The target is a YokE-like PH domain-containing protein from Bacillota, and the sequence used here may be just one domain of it.

Target sequence: MTLFMNEKDMNEMLASICPDGETYQGKAWGTLMSGTAEMLALGALSNVYCYVGVTEKTLVIAVLETFDISHIYGKICIPFDQFDELKVQKGLLPSQRIIKAKSGKTKIKLSLVNNSITAKIKDQKQGMLAICEVLERLKH

The site takes in the target's N-terminal stretch from M1 to D9, strand residues such as W29, Y49 and Q96, and loops around N47, D68, S95 and I117. The binder is a 75-residue minibinder whose starting version cannot be placed reliably on the target.

Starting binder: MIIAKFKKIEINGITIFEFILYVKTDDGKKYIISKDYILKDDKLYPRTSYEPLVDLSDETIEEIYEIIEEIVENN

Computed backbone of the complex, before any changes:
């Protein structure tokens, strides 16, 4: 039974938008926070669920529909060399990381948590840490 | 320890499950968590995009999933 957001759906959706010839180094579910929604014509006051992946050279985000999380609403792809700003920070809880990024007019604030009652993804912690580790290396 | 209370609401062919979860962690902290779902095509969709921030063990999260799944399947 697949009642919840799950690893199979995450893998399929991220694969469908993966840049050609690239391979994901880490995958996790997450939440796009206020500020990001303006780019996607979503409500500026609401959070949106997503699946997030990093390849060897691209940050990829599958933005999910609020009332149909089995469907991709939109995608955000930011090649690593296009970051104007990138910050990886600890969140309010030890289990949380906040990723802030800017590339031209694209501005995102992404929350990753290592577990939750929303998404049934077994390797969420490993995926979150892998994403953060890849992005933290880009400071150089 | 987990105690789940729920309300099932059916309106115009839409099924909603409203959960209140009482959770006591291993370090003695207590959480009261409200999470609502829309049941559509045998999948639970979050009723809102609001995500509760919790610091729960993997074992506790799995137990919560099992309880919710059982309630939805049996109601």
């Amino acid at each position: 039974m697949t009642l919840f957001m799950n690893e199979k759906d995450m893998n399929e959706m991220l694969a469908s938008i993966c840049p050609d010839g690239e391979t994901y180094q880490g995958k996790a579910w997450g939440t796009l926070m206020s500020g990001t929604a303006e780019m996607l014509a979503l409500g500026a006051l609401s959070n949106v669920y997503c699946y997030v992946g990093v390849t060897e050279k691209t940050l990829v985000i599958a933005v999910l529909e609020t009332f149909d999380i089995s469907h991709i609403y939109g995608k955000i792809c930011i090649p690593f060399d296009q970051f104007d700003e990138l910050k990886v920070q600890k969140g309010l809880l030890p289990s949380q990381r906040i990723i802030k990024a800017k590339s031209g007019k694209t501005k995102i604030k992404l929350s990753l948590v290592n577990n939750s009652i929303t998404a049934k993804i077994k390797d969420q912690k490993q995926g979150m840490l892998a994403i953060c580790e890849v992005l933290e290396r880009l400071k150089h | 320890m987990i105690i789940a209370k729920f309300k099932k609401i059916e309106i115009n062919g839409i099924t909603i499950f409203e959960f209140i979860l009482y959770v006591k962690t291993d370090d003695g902290k207590k959480y009261i968590i409200s999470k609502d779902y829309i049941l559509k095509d045998d999948k639970l969709y979050p009723r809102t995009s609001y995500e509760p921030l919790v610091d729960l063990s993997d074992e506790t999260i799995e137990e919560i999933y099992e309880i919710i799944e059982e309630i939805v399947e049996n109601n």

All structures and binding effects described here are computed, not measured. Each design applies one or more swaps to the current lead, the best binder so far, and is compared with it.

## Design 1: strand, loop and helix

What does K35→V + Y50→F + E73→R do to the starting binder, which has no dependable contacts to compare?

The design ranks better and becomes the current lead. On the binder's third strand, V35 grazes target I117 and T118. In the long loop, the backbone of F50 hydrogen-bonds to target Y49. On the helix, R73 bonds to the backbone of target M1 and rests against L3. No single swap can be given the credit.

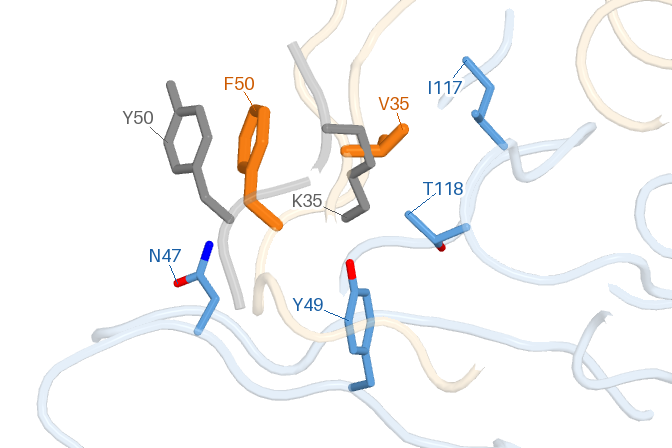
K35→V and Y50→F near target N47, Y49, I117 and T118, with old side chains gray, new ones orange and target residues blue. Throughout, dashed lines are the polar contacts of just the one model drawn; the description keeps to bonds found in a majority of the models.

## Design 2: position 51

Binder loop residue E51 hydrogen-bonds to target W29, S116, T118 and the backbone of I117. How does E51→N fare?

It is expected to reduce affinity, so E51 stays. N51 keeps only the bond to target T118, and binder S49 and V54 lose hydrogen bonds too. The shorter, neutral amide probably cannot span the partners that glutamate reaches.

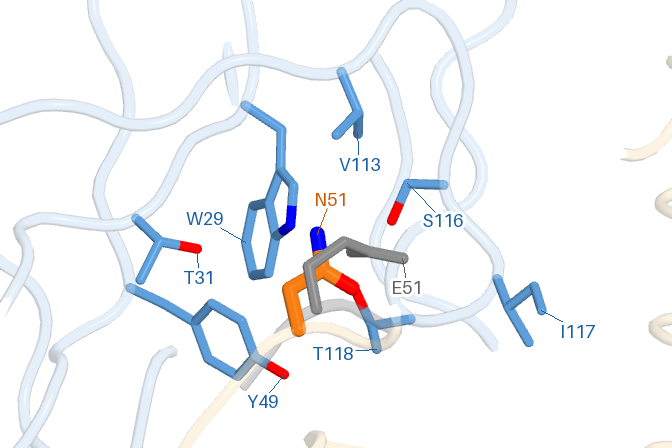
E51→N with target W29, S116, I117 and T118.

## Design 3: position 40

K40, on the binder's third strand, only brushes target D68. What follows from K40→R?

The swap is expected to enhance affinity and is carried forward. R40 forms a salt bridge with target D68, plausibly because its broad guanidinium group meets the carboxylate more readily. The gain comes even though binder K43 loses its bridge to target D9.

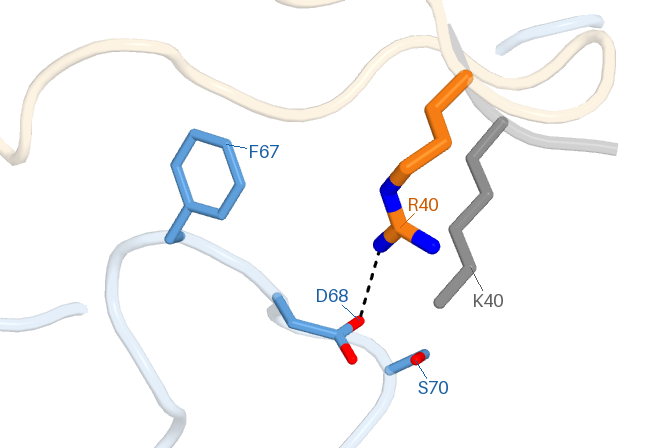
K40→R beside target F67, D68 and S70.

## Design 4: position 49

Binder loop residue S49 touches target N47 and Y49 and bonds to the N47 backbone. What happens with S49→N?

This ranks better and takes the lead. N49 keeps the bond to target N47 and adds one to S46, though it no longer leans on Y49. The longer amide, both donor and acceptor, seems to suit this polar target loop.

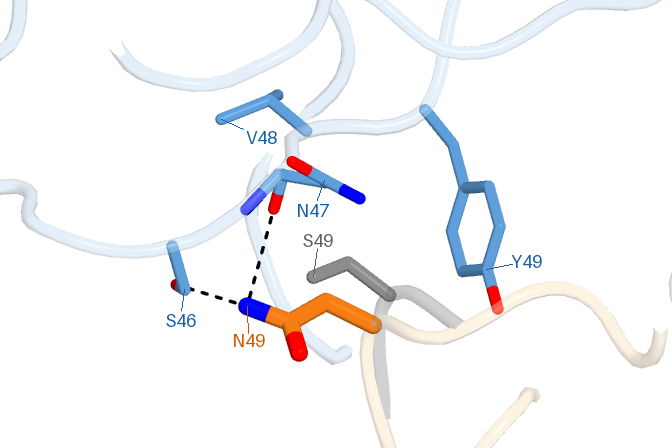
S49→N with target S46, N47 and Y49.

## Design 5: position 65

On the binder's helix, Y65 lies against target F4, S116 and K120 and bonds to the S116 backbone. Where does Y65→Q leave the design?

It ranks worse, and the current lead stands. Q65 bonds to the target backbone at S116, I117 and A119, but binder Y37, E51 and V54 each give up a hydrogen bond. Those losses, or the absence of a ring beside target F4, may outweigh the new bonds.

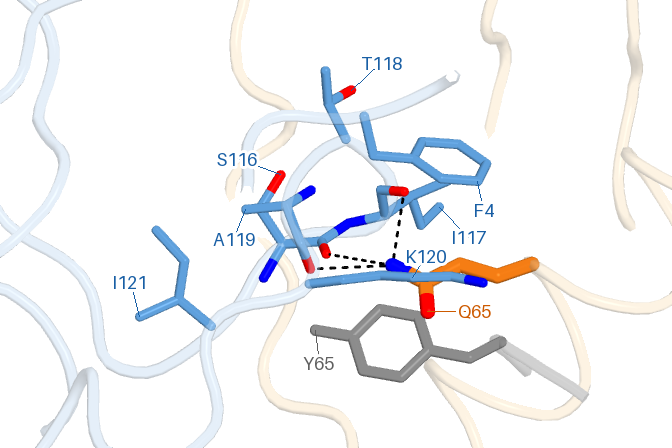
Y65→Q among target F4, S116, I117, A119 and K120.

## Design 6: positions 54 and 73

The backbone of binder loop residue V54 bonds to target S95, while helix residue R73 engages target M1 and L3. What comes of V54→D + R73→K?

The design ranks far worse and is dropped. It no longer has a trustworthy pose. Aspartate may sit poorly near the target's leucine-bearing loop, or lysine may not reproduce arginine's contacts, but the effects cannot be separated.

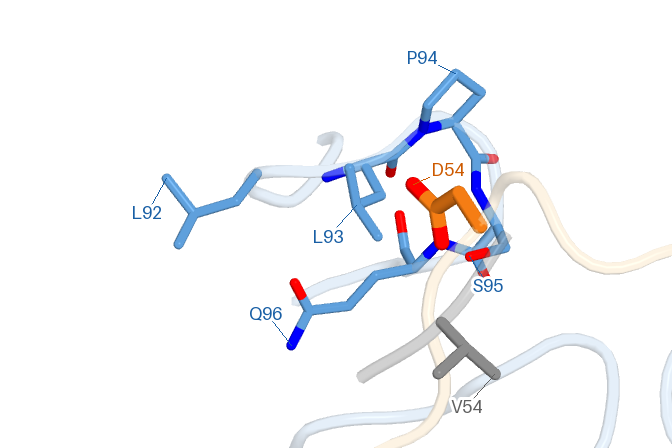
V54→D, laid onto the earlier design's pose, near target L92, L93, S95 and Q96.

## Design 7: position 53

Binder loop residue L53 rests against target Q96. How much does L53→S matter?

It is expected to reduce affinity sharply, so L53 remains. The modelled binder loses any reliable placement. The modest contact with target Q96 hardly explains so large a drop, but leucine's nonpolar bulk may shield this patch or shape the binder's loop.

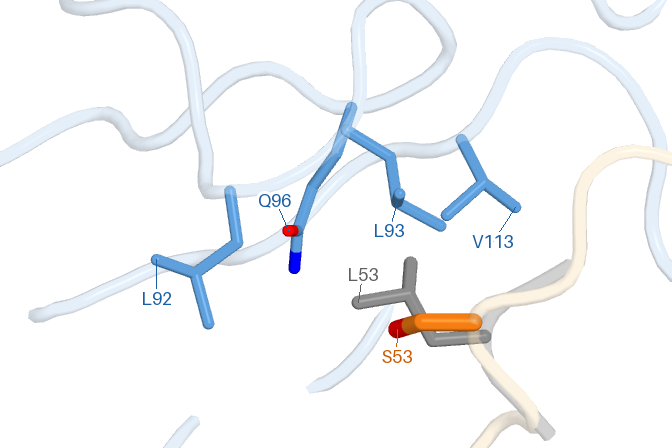
L53→S near target L92, L93, Q96 and V113.

## Design 8: positions 37, 40 and 43

On the binder's strands, Y37 touches target F4 and bonds to the I117 backbone, R40 pairs with target D68, and K43 contacts target L3. What is the net effect of Y37→F + R40→K + K43→R?

The ranking is essentially unchanged, and the lead is kept. F37 lies against target F4 and T118, while R43 bonds to the backbone of target L3 and F4 and pairs with D9. Since lysine ranked below arginine at position 40 earlier, it may cancel a gain here. Yet K40 also bridges to target D68 this time, so that bridge alone does not explain the preference.

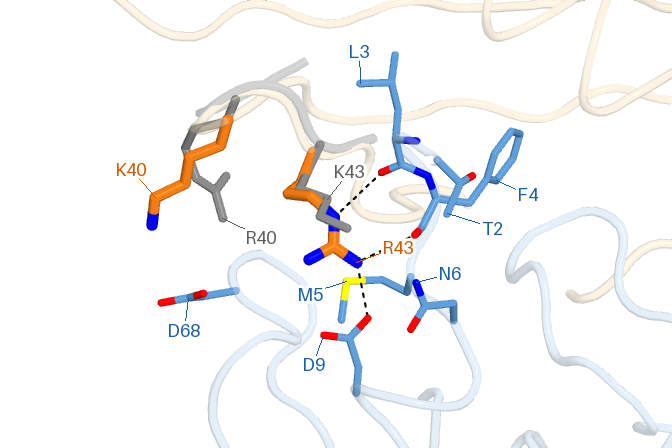
K43→R and R40→K with target L3, F4, D9 and D68.

## Design 9: position 65 again

Binder Y65 still sits among target F4, S116 and K120. What about Y65→H?

This swap is expected to enhance affinity and joins the lead. H65 touches target F4, I117 and K120 and bonds to the backbone of S116 and I117. Glutamine made similar contacts and ranked worse, so the advantage probably lies in shape: histidine keeps a flat ring like tyrosine's, in a smaller polar side chain.

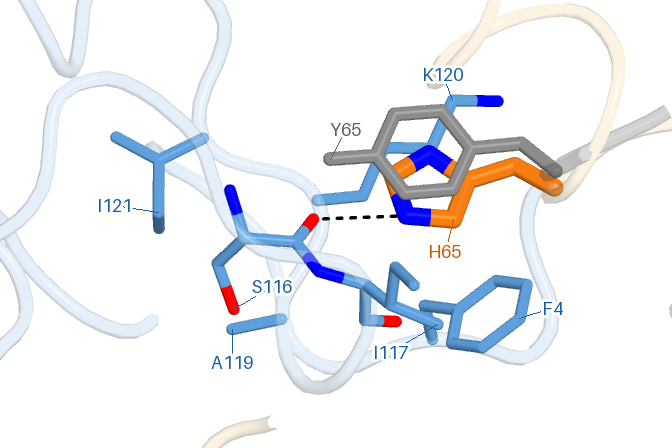
Y65→H with target F4, S116, I117 and K120.

## Design 10: positions 37 and 43

Binder Y37 contacts target F4 and the I117 backbone, and K43 meets target L3 and the T2 backbone. How does Y37→F + K43→R perform?

The pair ranks better, and both swaps are carried forward. F37 gives up the hydrogen bond but nestles against target F4 and T118. R43 bonds to the backbone of target L3 and F4, touches M5 and forms a salt bridge with D9. This fits the idea that R40→K masked a benefit in design 8, although H65 is also new since then. Neither swap is tested alone.

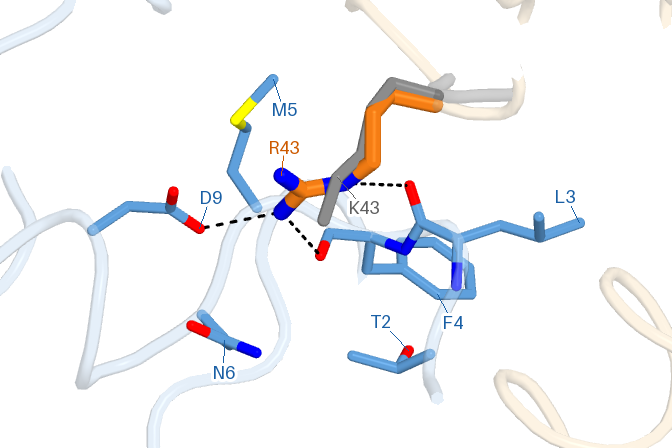
K43→R with target L3, F4, M5 and D9.

## Design 11: positions 56 and 69

The backbone of binder loop residue L56 bonds to target N115. Helix residue E69 lies along target T2, L3 and F4, bonding to T2 and the L3 backbone. What results from L56→P + E69→M?

The design ranks much worse and is set aside, with its pose now uncertain. Proline restricts the backbone and has no amide hydrogen, while methionine cannot replace a carboxylate's hydrogen bonds. Either or both could be responsible.

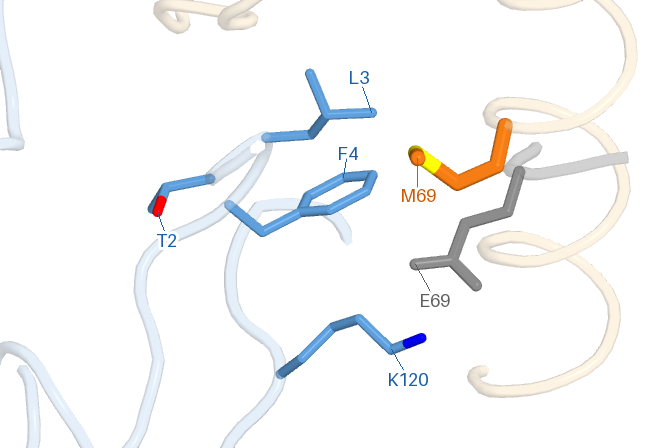
E69→M near target T2, L3, F4 and K120.

## Design 12: position 61

I61, on the binder's helix, touches target N115 and I117. Does I61→V make a difference?

Predicted affinity hardly moves, and I61 stays. V61 keeps the contact with target N115 but not I117. Several other binder residues cover that isoleucine, which may make the loss tolerable.

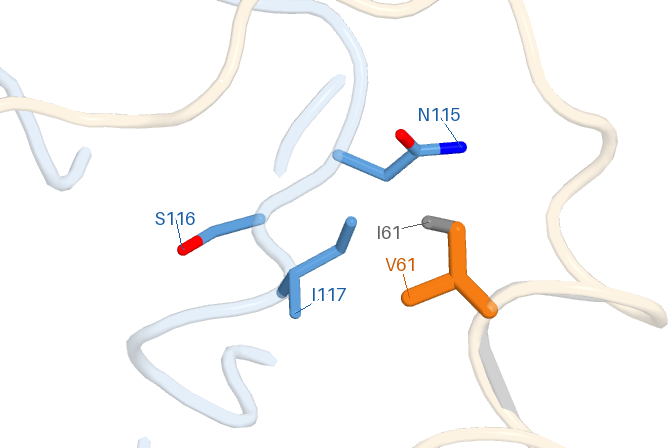
I61→V beside target N115, S116 and I117.

## Design 13: position 47

Binder loop residue R47 makes only glancing contact with target F67. What does R47→L bring?

The design ranks level with the current lead and is not adopted. L47 settles against target F67, a natural nonpolar pairing, but binder F37 loses touch with target T118. The changes may offset each other.

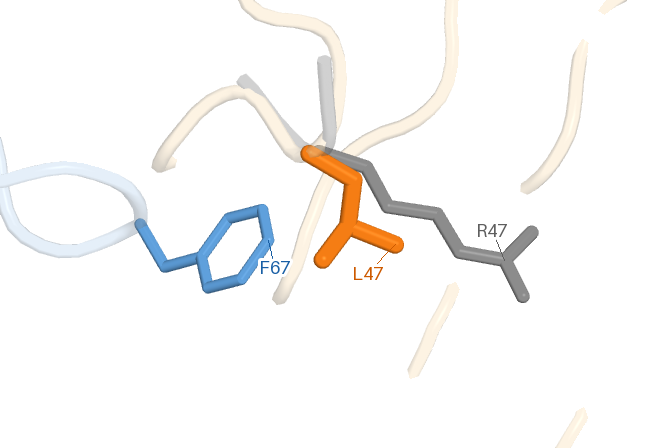
R47→L next to target F67.

## Design 14: position 48

Binder loop residue T48 bonds through its backbone to target Y49. What is the effect of T48→S?

No real change in affinity is expected, so T48 is retained. S48 only skims target Y49, but the backbone of binder E51 picks up a bond to it. Threonine's methyl group appears to contribute little.

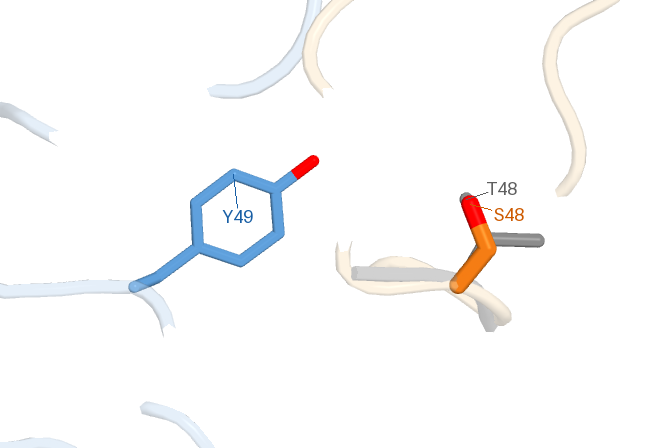
T48→S next to target Y49.

## Design 15: positions 45, 48 and 55

Y45, on the binder's fourth strand, lies against target M5, D68 and S70. In the loop, T48 bonds to target Y49, and D55 grazes target L93 and S95. How does Y45→F + T48→S + D55→E compare?

It ranks about even, leaving the lead in place. F45 and S48 preserve the old contacts. The longer E55 reaches target L93, P94 and S95 and hydrogen-bonds to S95. These extra contacts bring no net gain, perhaps because water competes for the polar groups.

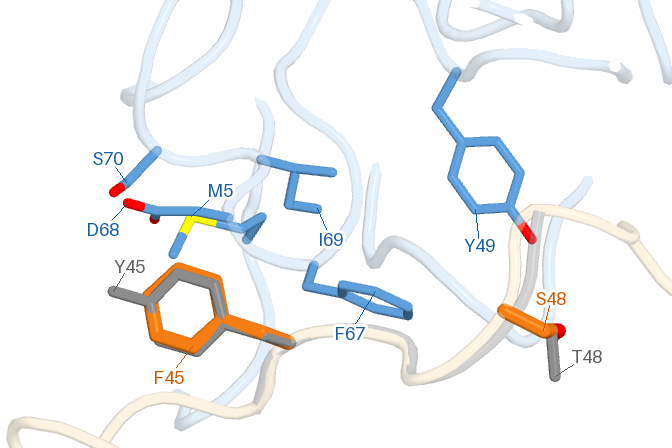
Y45→F and T48→S with target M5, Y49, D68 and S70.

## Design 16: position 45 alone

With binder Y45 against target M5, D68 and S70, what does Y45→F do by itself?

Expected affinity holds steady, and Y45 is kept. F45 touches the same target residues, suggesting that the hydroxyl is dispensable.

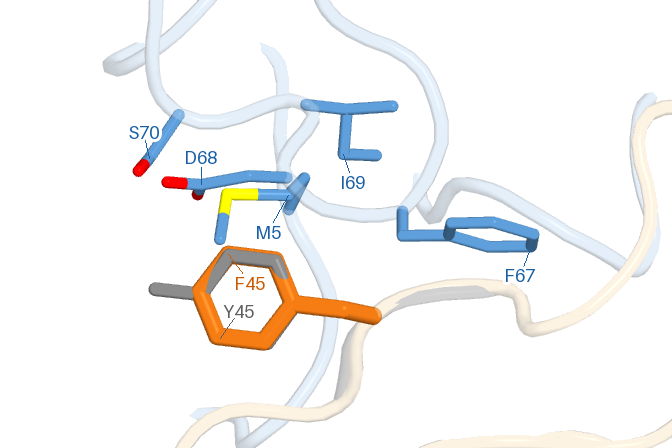
Y45→F with target M5, D68 and S70.

## The overall best

Design 10 is the best overall, ranking far better than the start, with a confidently predicted interface. It carries K35→V + Y37→F + K40→R + K43→R + S49→N + Y50→F + Y65→H + E73→R.

Final binder: MIIAKFKKIEINGITIFEFILYVKTDDGKKYIISVDFILRDDRLYPRTNFEPLVDLSDETIEEIHEIIEEIVRNN

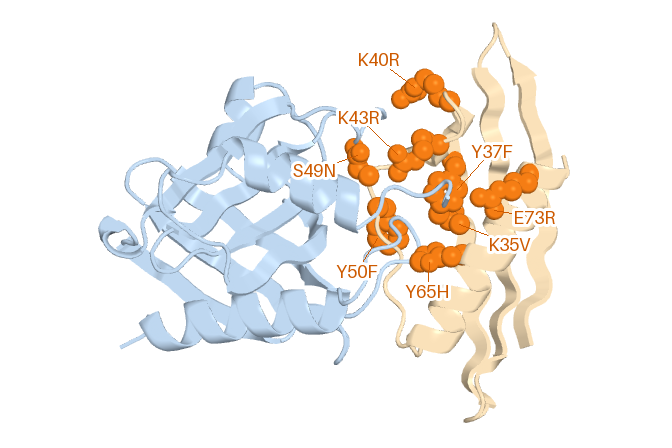
The whole final complex, with the target pale blue, the binder pale orange and side chains that differ from the start as orange spheres.

## What this target wants

The predictions favor nonpolar cover over target L3, F4 and I117, supplied by binder I33, V35, F37, L44, I64, I68 and V72. Around it, they favor polar side chains of suitable reach: glutamate at binder position 51 for target W29 and the S116–T118 loop, asparagine at 49 for target S46 and N47, and histidine's compact ring at 65. Arginine is preferred at binder position 40, facing target D68. Arginines at 43, facing target D9, and at 73, facing target M1, also belong to the best design, though they arrive alongside other swaps.

The predictions argue against serine in place of binder L53, asparagine at 51 and glutamine at 65. They also disfavor the pairs V54→D + R73→K and L56→P + E69→M, so those original residues are best kept. Binder positions 45, 47, 48, 55 and 61 tolerate the swaps tried, but extra contacts there bring no predicted gain in affinity.